Researcher: The target is DNA primase from Enterobacteriaceae, possibly just one domain of it: MIDASEIIPLDIHDGQIADAVCQGAHYDAHSGVWYVEPHELTDALRNFAYDAVDFNIVAPYYLVITSKVQCSSCRQPTDIIAVMFTRYLKKSQDGRRWLSVTGNSFLFHINQLPEAIRKNIKAKNYYPDKSKTSGLRYWMNHCEVCGERLSDYALFCVEEDLFKRMPVERLLKADIRKVKRMFVCQAGNPADDSRPCPVNFTCEARFRLRGPR

The starting design is a 72-residue minibinder: LRYRYASLEELMDEIQDVIDELFPEGDPDSGISFESLRLILLNVANQDEPQFPGAVEEAEARYQAVVARRRQ

Folding the sequences together gives this model.
């Protein structure tokens, strides 16, 4: 937990740690995130920060998962991507602190995504669109065959659907790419607080962060 | 008055958790160097040194224990 309302997350690699510490960067033991508070930001530390204005999710690294699903509209197979964490920081509901969360979690409902991260995801059928149900605009998958919107709830959160039964079997066959770069975004569905974001699941043994098969 | 930990023991438990996360045995993707581990542990301890004088020394001792075990 970070007991501060505002932080500047820093993308710091193994070879940069000595310089970052010298410049006053802090390592949060719970999350593994490097950060400073705004008043501690130096010109040297700005080089480690992303151009993210409004964010509520921070992770020290992330996973890009590519899997095949059957399109709900045209019934053809299509690739989808998801972002997953094994640990992350989430801004508290009251905005006064950052809470550490551990465990395999799918991120969904990404509202704002920095350009540096967009380049690392490298998915041409994943881009902002408006949900038919909520009217909210977020980063979502599109069928590569028919272009239909593939909502995050249909992919991650639907009971008794393909995705709930699929995560174990699909993750065993999924292409999993670990990105050893900091992740920041603004995410979540403000219209539905009953579902956590990211969504935790317990398939650790089959998911051991080894990258693609 | 900013107390992130209730005791030095609680802080040292977090130091140990950082070691276990960054230096897991049998993880082929553990890419952090010993020097980077040391700098991280000292950074964590130094954040609370004003409340717990000697925290940095204790973190160094935990680091040296890691080094000693890996030399076997």
């Amino acid at each position: 937990m970070i007991d501060a309302s505002e932080i500047i997350p820093l993308d710091i690699h193994d070879g940069q740690i000595a310089d970052a510490v010298c410049q006053g960067a802090h390592y949060d033991a719970h999350s593994g995130v490097w950060y400073v508070e705004p008043h501690e930001l130096t010109d040297a530390l700005r080089n480690f920060a992303y151009d993210a204005v409004d964010f509520n999710i921070v992770a020290p690294y992330y996973l890009v998962i590519t899997s095949k699903v059957q399109c709900s509209s045209c019934r053809q197979p299509t690739d989808i991507i998801a972002v997953m964490f094994t640990r992350y920081l989430k801004k508290s509901q009251d905005g006064r602190r950052w809470l550490s969360v551990t465990g395999n979690s799918f991120l969904f409902h990404i509202n704002q995504l920095p350009e540096a991260i967009r380049k690392n995801i490298k998915a041409k059928n994943y881009y902002p669109d408006k949900s038919k149900t909520s009217g909210l605009r977020y980063w979502m998958n599109h069928c590569e065959v028919c272009g239909e919107r593939l909502s995050d709830y249909a992919l991650f959160c639907v009971e008794e659907d393909l995705f709930k039964r699929m995560p174990v079997e699909r993750l065993l066959k999924a292409d999993i790419r670990k990105v050893k770069r900091m992740f920041v975004c603004q995410a979540g569905n403000p219209a539905d607080d009953s579902r956590p974001c990211p969504v935790n699941f317990t398939c650790e043994a089959r998911f051991r962060l080894r990258g693609p098969r | 008055l900013r107390y992130r930990y209730a005791s030095l023991e609680e802080l040292m438990d977090e130091i140990q958790d950082v070691i276990d996360e960054l230096f897991p045995e049998g993880d082929p993707d553990s890419g952090i160097s010993f020097e980077s581990l040391r700098l991280i542990l000292l950074n964590v301890a130094n954040q609370d040194e004003p409340q717990f004088p000697g925290a940095v020394e204790e973190a160094e001792a935990r680091y040296q224990a890691v080094v000693a075990r890996r030399r076997q």

How does it sit?

Modeller: Every structure and outcome here comes from prediction, with no measured affinity behind it. On the binder's first helix, Glu14 hydrogen-bonds to target His30, Val18 rests on target Ala29, and Glu21 forms a salt bridge with target Arg87. On its second helix, Leu39, Ile40 and Val44 cover a hydrophobic patch made of target Ile17, Ala18, Tyr27, Ala29 and Trp34. Binder Ser36, Asn43 and Gln47 hydrogen-bond to the target's backbone.

Researcher: Taking that as the template, our best design so far, what does R4E+L39K do?

Modeller: The predicted effect is strongly negative. Binder Arg4, in a loop, has no lasting contact, while Leu39 lies against target Ile17 and Ala18. The variant has no reliable placement. A charged lysine on that nonpolar surface is the likely cause, though this step cannot separate the changes.

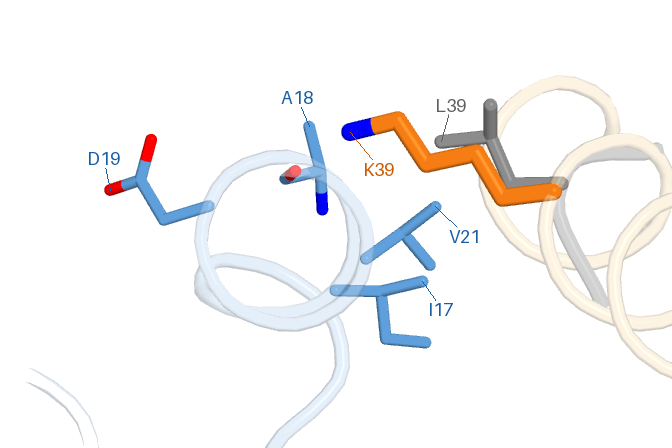
L39K overlaid on the template's pose, with the old side chain gray, the new one orange, and target residues including Ile17 and Ala18 blue. Each close-up shows one of several predicted models, with close polar atoms joined by dashes; the text goes by what most predictions agree on, which may be fewer bonds.

Researcher: And D29N+L39K?

Modeller: It is far less likely to bind, by the model. Binder Asp29, in a loop, only grazes target Lys180, and again no dependable pose emerges. Both pairs share L39K, which points to the lost hydrophobic contact without isolating it.

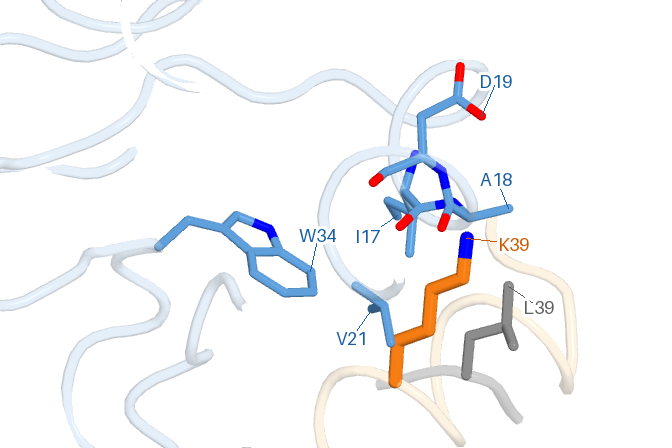
L39K overlaid on the template's pose near target Ile17, Ala18 and Trp34.

Researcher: What about G26D?

Modeller: The predicted effect is positive, and this becomes the template. Neither glycine nor aspartate at this binder loop position holds a contact with the target, so the contacts don't explain the gain.

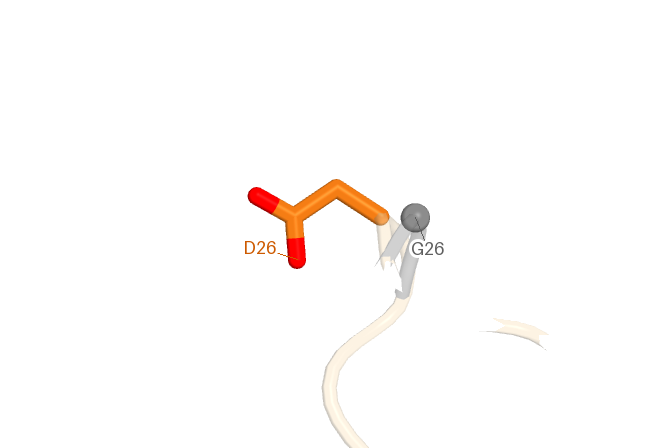
G26D, with no target residue near enough to draw.

Researcher: How does E21F fare?

Modeller: By the model, it is less likely to bind, so the template stands. Glu21, on the binder's first helix, leans against target Arg87. Phenylalanine keeps that contact and adds target Tyr61, but an acid may suit the positively charged arginine better than a ring does.

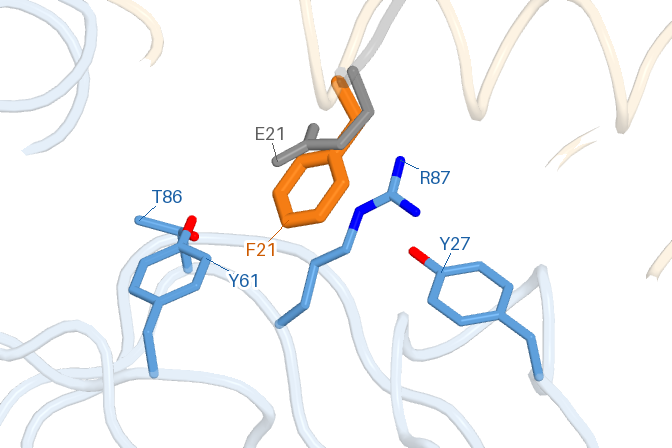
E21F beside target Tyr61 and Arg87.

Researcher: What happens with I32K?

Modeller: The change has a large negative predicted effect. Binder Ile32, in a loop, sits against target Asp14. Lysine could in principle pair with that acid, yet the variant cannot be placed with confidence. The branched, nonpolar shape may matter more here than a complementary charge.

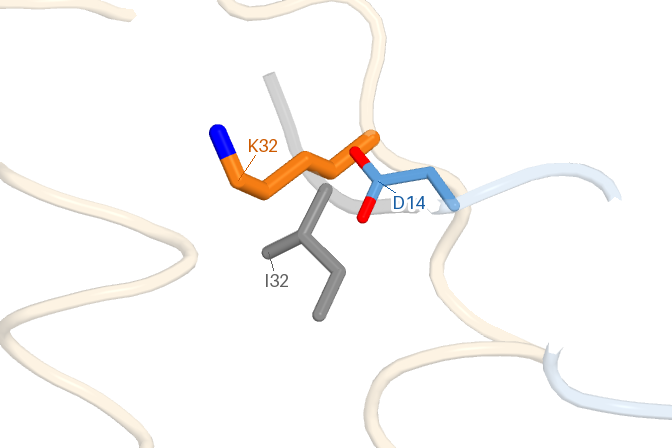
I32K beside target Asp14.

Researcher: And N43Y?

Modeller: Binding is far less likely, by the model. Asn43, on the binder's second helix, hydrogen-bonds to the backbone of target Ala25 and Tyr27, and tyrosine leaves no trustworthy pose. A compact amide can both donate and accept hydrogen bonds, in a geometry that a bulky phenol probably cannot copy.

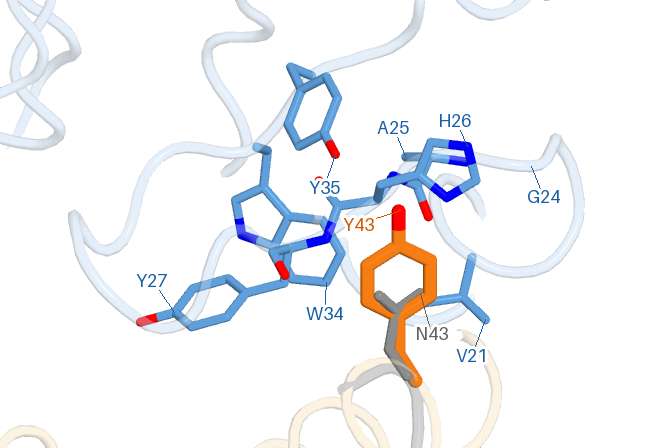
N43Y overlaid on the template's pose near target Ala25, His26 and Tyr27.

Researcher: What does N43L do?

Modeller: Its predicted effect is strongly negative. The binder adopts a different pose, where Leu43 touches target Met84 and Leu171 and its backbone hydrogen-bonds to target Asn104. Leucine is close to asparagine in size but has no polar side-chain atoms, suggesting that the original site needs the hydrogen bonds as well as the fit.

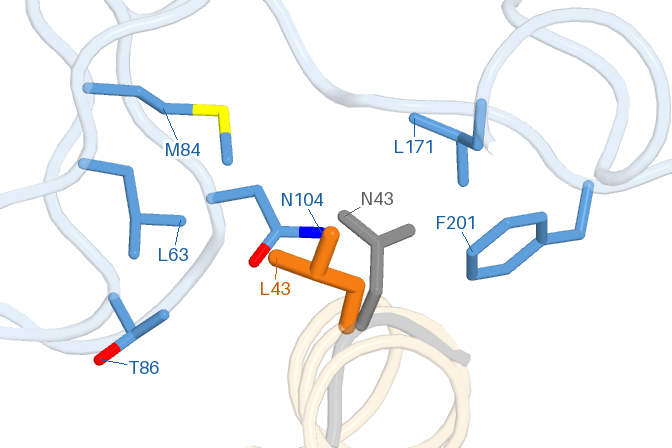
N43L near target Met84, Asn104 and Leu171, with the old binder overlaid on the new pose.

Researcher: And N43F?

Modeller: This variant is also much less likely to bind, by the model, and finds no convincing pose. All three replacements remove the amide that bonds to target Ala25 and Tyr27, which is the simplest shared explanation. The template keeps Asn43.

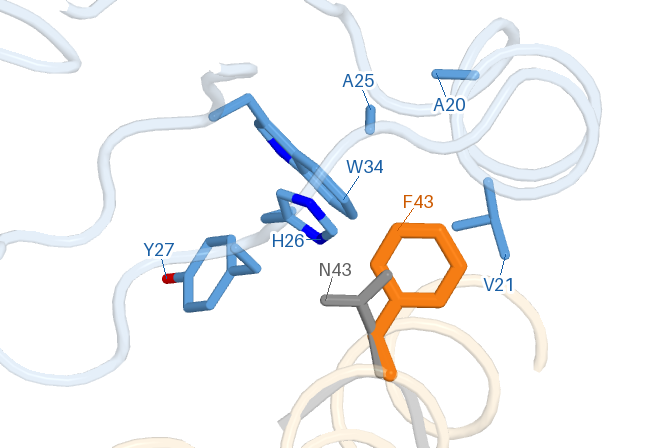
N43F overlaid on the template's pose near target Ala25, Tyr27 and Trp34.

Researcher: What comes of D48Y?

Modeller: The design is more likely to bind, by the model, so D48Y joins G26D in the template. Position 48 is on the binder's second helix, and neither residue engages the target steadily. The contacts leave the reason open.

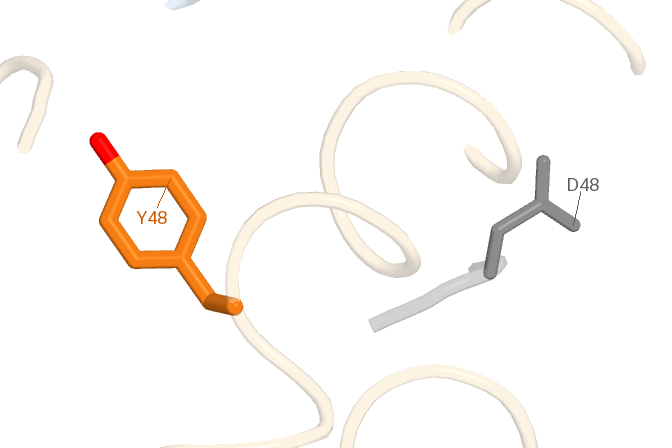
D48Y, with the old binder overlaid on the new pose and no target residue within drawing range.

Researcher: How about R4E+E57A?

Modeller: The pair has a positive predicted effect, and both changes enter the template. Neither binder position, 4 in a loop or 57 on the third helix, has a stable target contact before or after. Elsewhere, binder Ser33 and Ser36 lose hydrogen bonds to target Asp14. That doesn't explain the gain, and neither change can take the credit alone. Since R4E is tolerated here, L39K looks still more responsible for the first step's result.

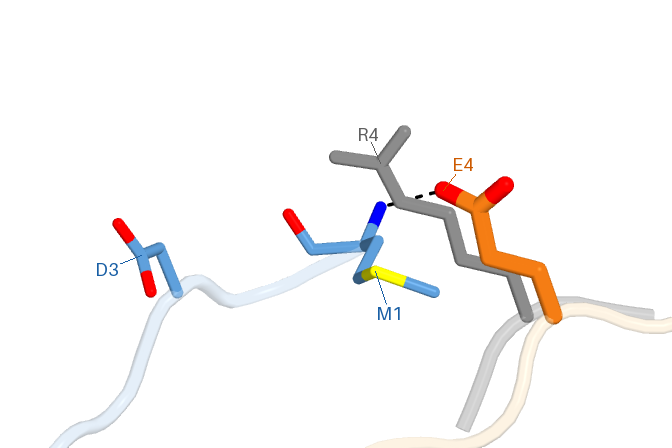
R4E near target Met1 and Asp3.

Researcher: What does Y63F do?

Modeller: The predicted effect is neutral, and the template stays. The change removes a hydroxyl on the binder's third helix, where neither ring keeps contact with the target.

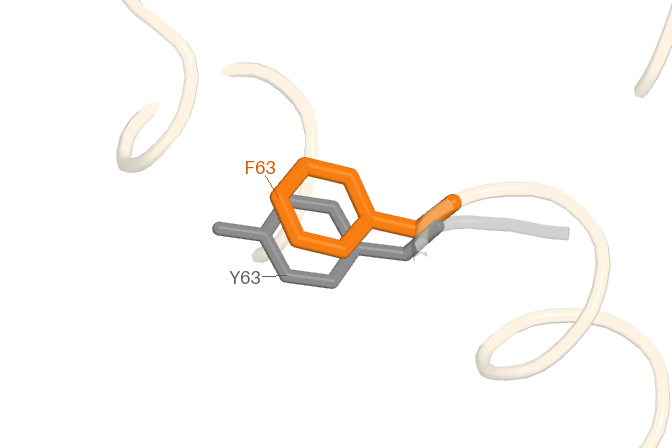
Y63F, with no target residue close enough to show.

Researcher: And D26E?

Modeller: It is about as likely to bind, by the model, so the binder keeps Asp26. Neither acid makes a persistent target contact from this loop. A salt bridge appears between binder Glu21 and target Lys178, without evident benefit.

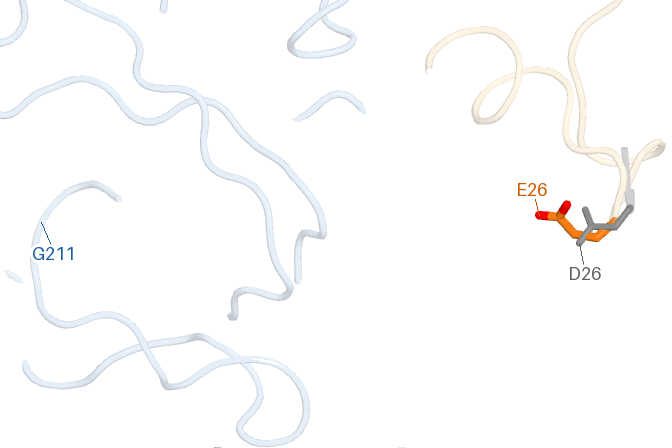
D26E near target Gly211.

Researcher: What about R2P+I32E?

Modeller: Together they have a strongly negative predicted effect. In the binder's opening loop, Arg2 brushes target Met1 and Ile2, whereas Pro2 brushes target Tyr35. Binder Leu1 gains a backbone hydrogen bond with target Asp3. Meanwhile, binder Glu32 puts a negative charge beside target Asp14, where isoleucine had rested. Repulsion is plausible, but lysine also fares badly there, so losing isoleucine may be the common problem. The proline could contribute too.

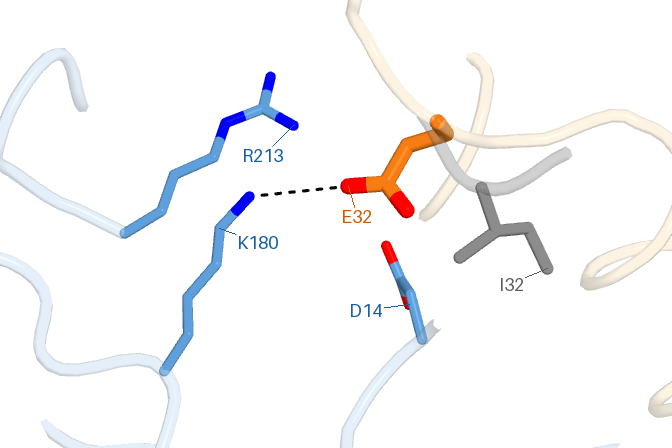
I32E near target Asp14, Lys180 and Arg213.

Researcher: How does Y3N turn out?

Modeller: By the model, binding is less likely. Tyr3, in that same opening loop, lies against target His30, while asparagine holds no contact. Binder Tyr5 now touches and hydrogen-bonds to that histidine, and binder Ser36 regains its bond to target Asp14, but binder Val18 loses target Tyr27. The new contacts apparently don't make up for the losses.

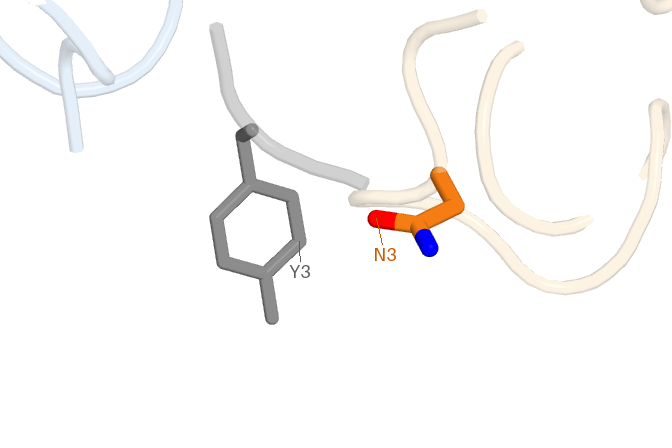
Y3N, with the old binder overlaid on the new pose and no target residue near enough to draw.

Researcher: And R2K?

Modeller: There is essentially no predicted effect, and the template keeps Arg2. Its light touch on target Met1 and Ile2 becomes a light touch by lysine on target Tyr35. This peripheral position seems to accept either basic residue.

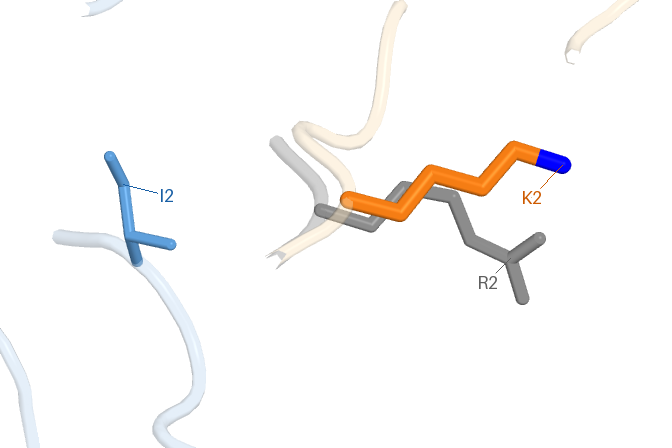
R2K near target Ile2.

Researcher: What does Y3Q do?

Modeller: It makes the design far less likely to bind, by the model. Binder Gln3 hydrogen-bonds to the backbone of target Met1 instead of resting on target His30. Both amides tried here give up that contact, suggesting that the broad aromatic face matters, though the contacts don't show why glutamine costs more.

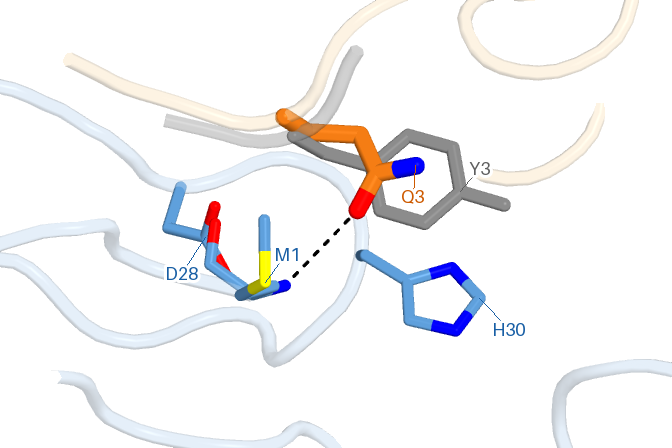
Y3Q near target Met1, Asp28 and His30.

Researcher: Which design is best overall?

Modeller: The template carrying R4E+G26D+D48Y+E57A: LRYEYASLEELMDEIQDVIDELFPEDDPDSGISFESLRLILLNVANQYEPQFPGAVAEAEARYQAVVARRRQ

By the model, it is far more likely to bind than the start, and its interface is confidently predicted.

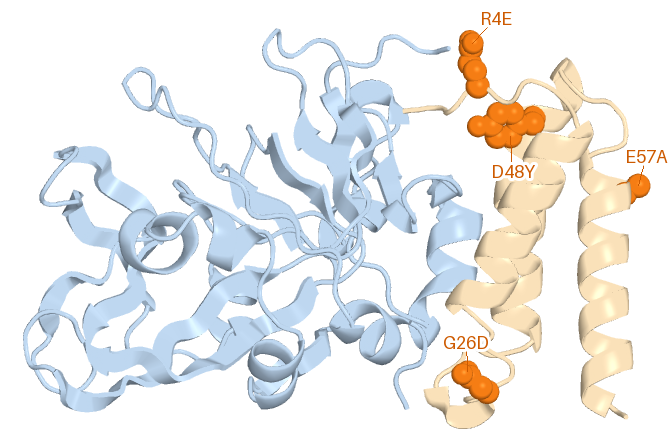
The whole final complex, with the target pale blue, the binder pale orange, and the side chains changed by R4E+G26D+D48Y+E57A as orange spheres.

Researcher: So what does this target want from a binder?

Modeller: The predictions favor a helix with nonpolar side chains, here Leu39, Ile40 and Val44, over target Ile17, Ala18, Tyr27, Ala29 and Trp34. Alongside them, the amides of binder Asn43 and Gln47 bond to the target's backbone around Tyr27. They also favor binder Ile32 against target Asp14 and an aromatic Tyr3 against target His30.

Other modelled contacts go untested by these steps, as do Ile40, Val44 and Gln47. Binder Leu1 nestles among target Ile7, Asp28, Tyr35, Leu89 and Trp98, binder Glu14 bonds to target His30, and binder Val18 meets target Tyr27 and Ala29.

On the binder, the predictions disfavor charge at 32 and probably 39, leucine or aromatic rings at 43, amides at 3, and phenylalanine in place of Glu21. Every predicted gain comes from positions without lasting target contacts, which favors preserving this interface while varying the residues outside it.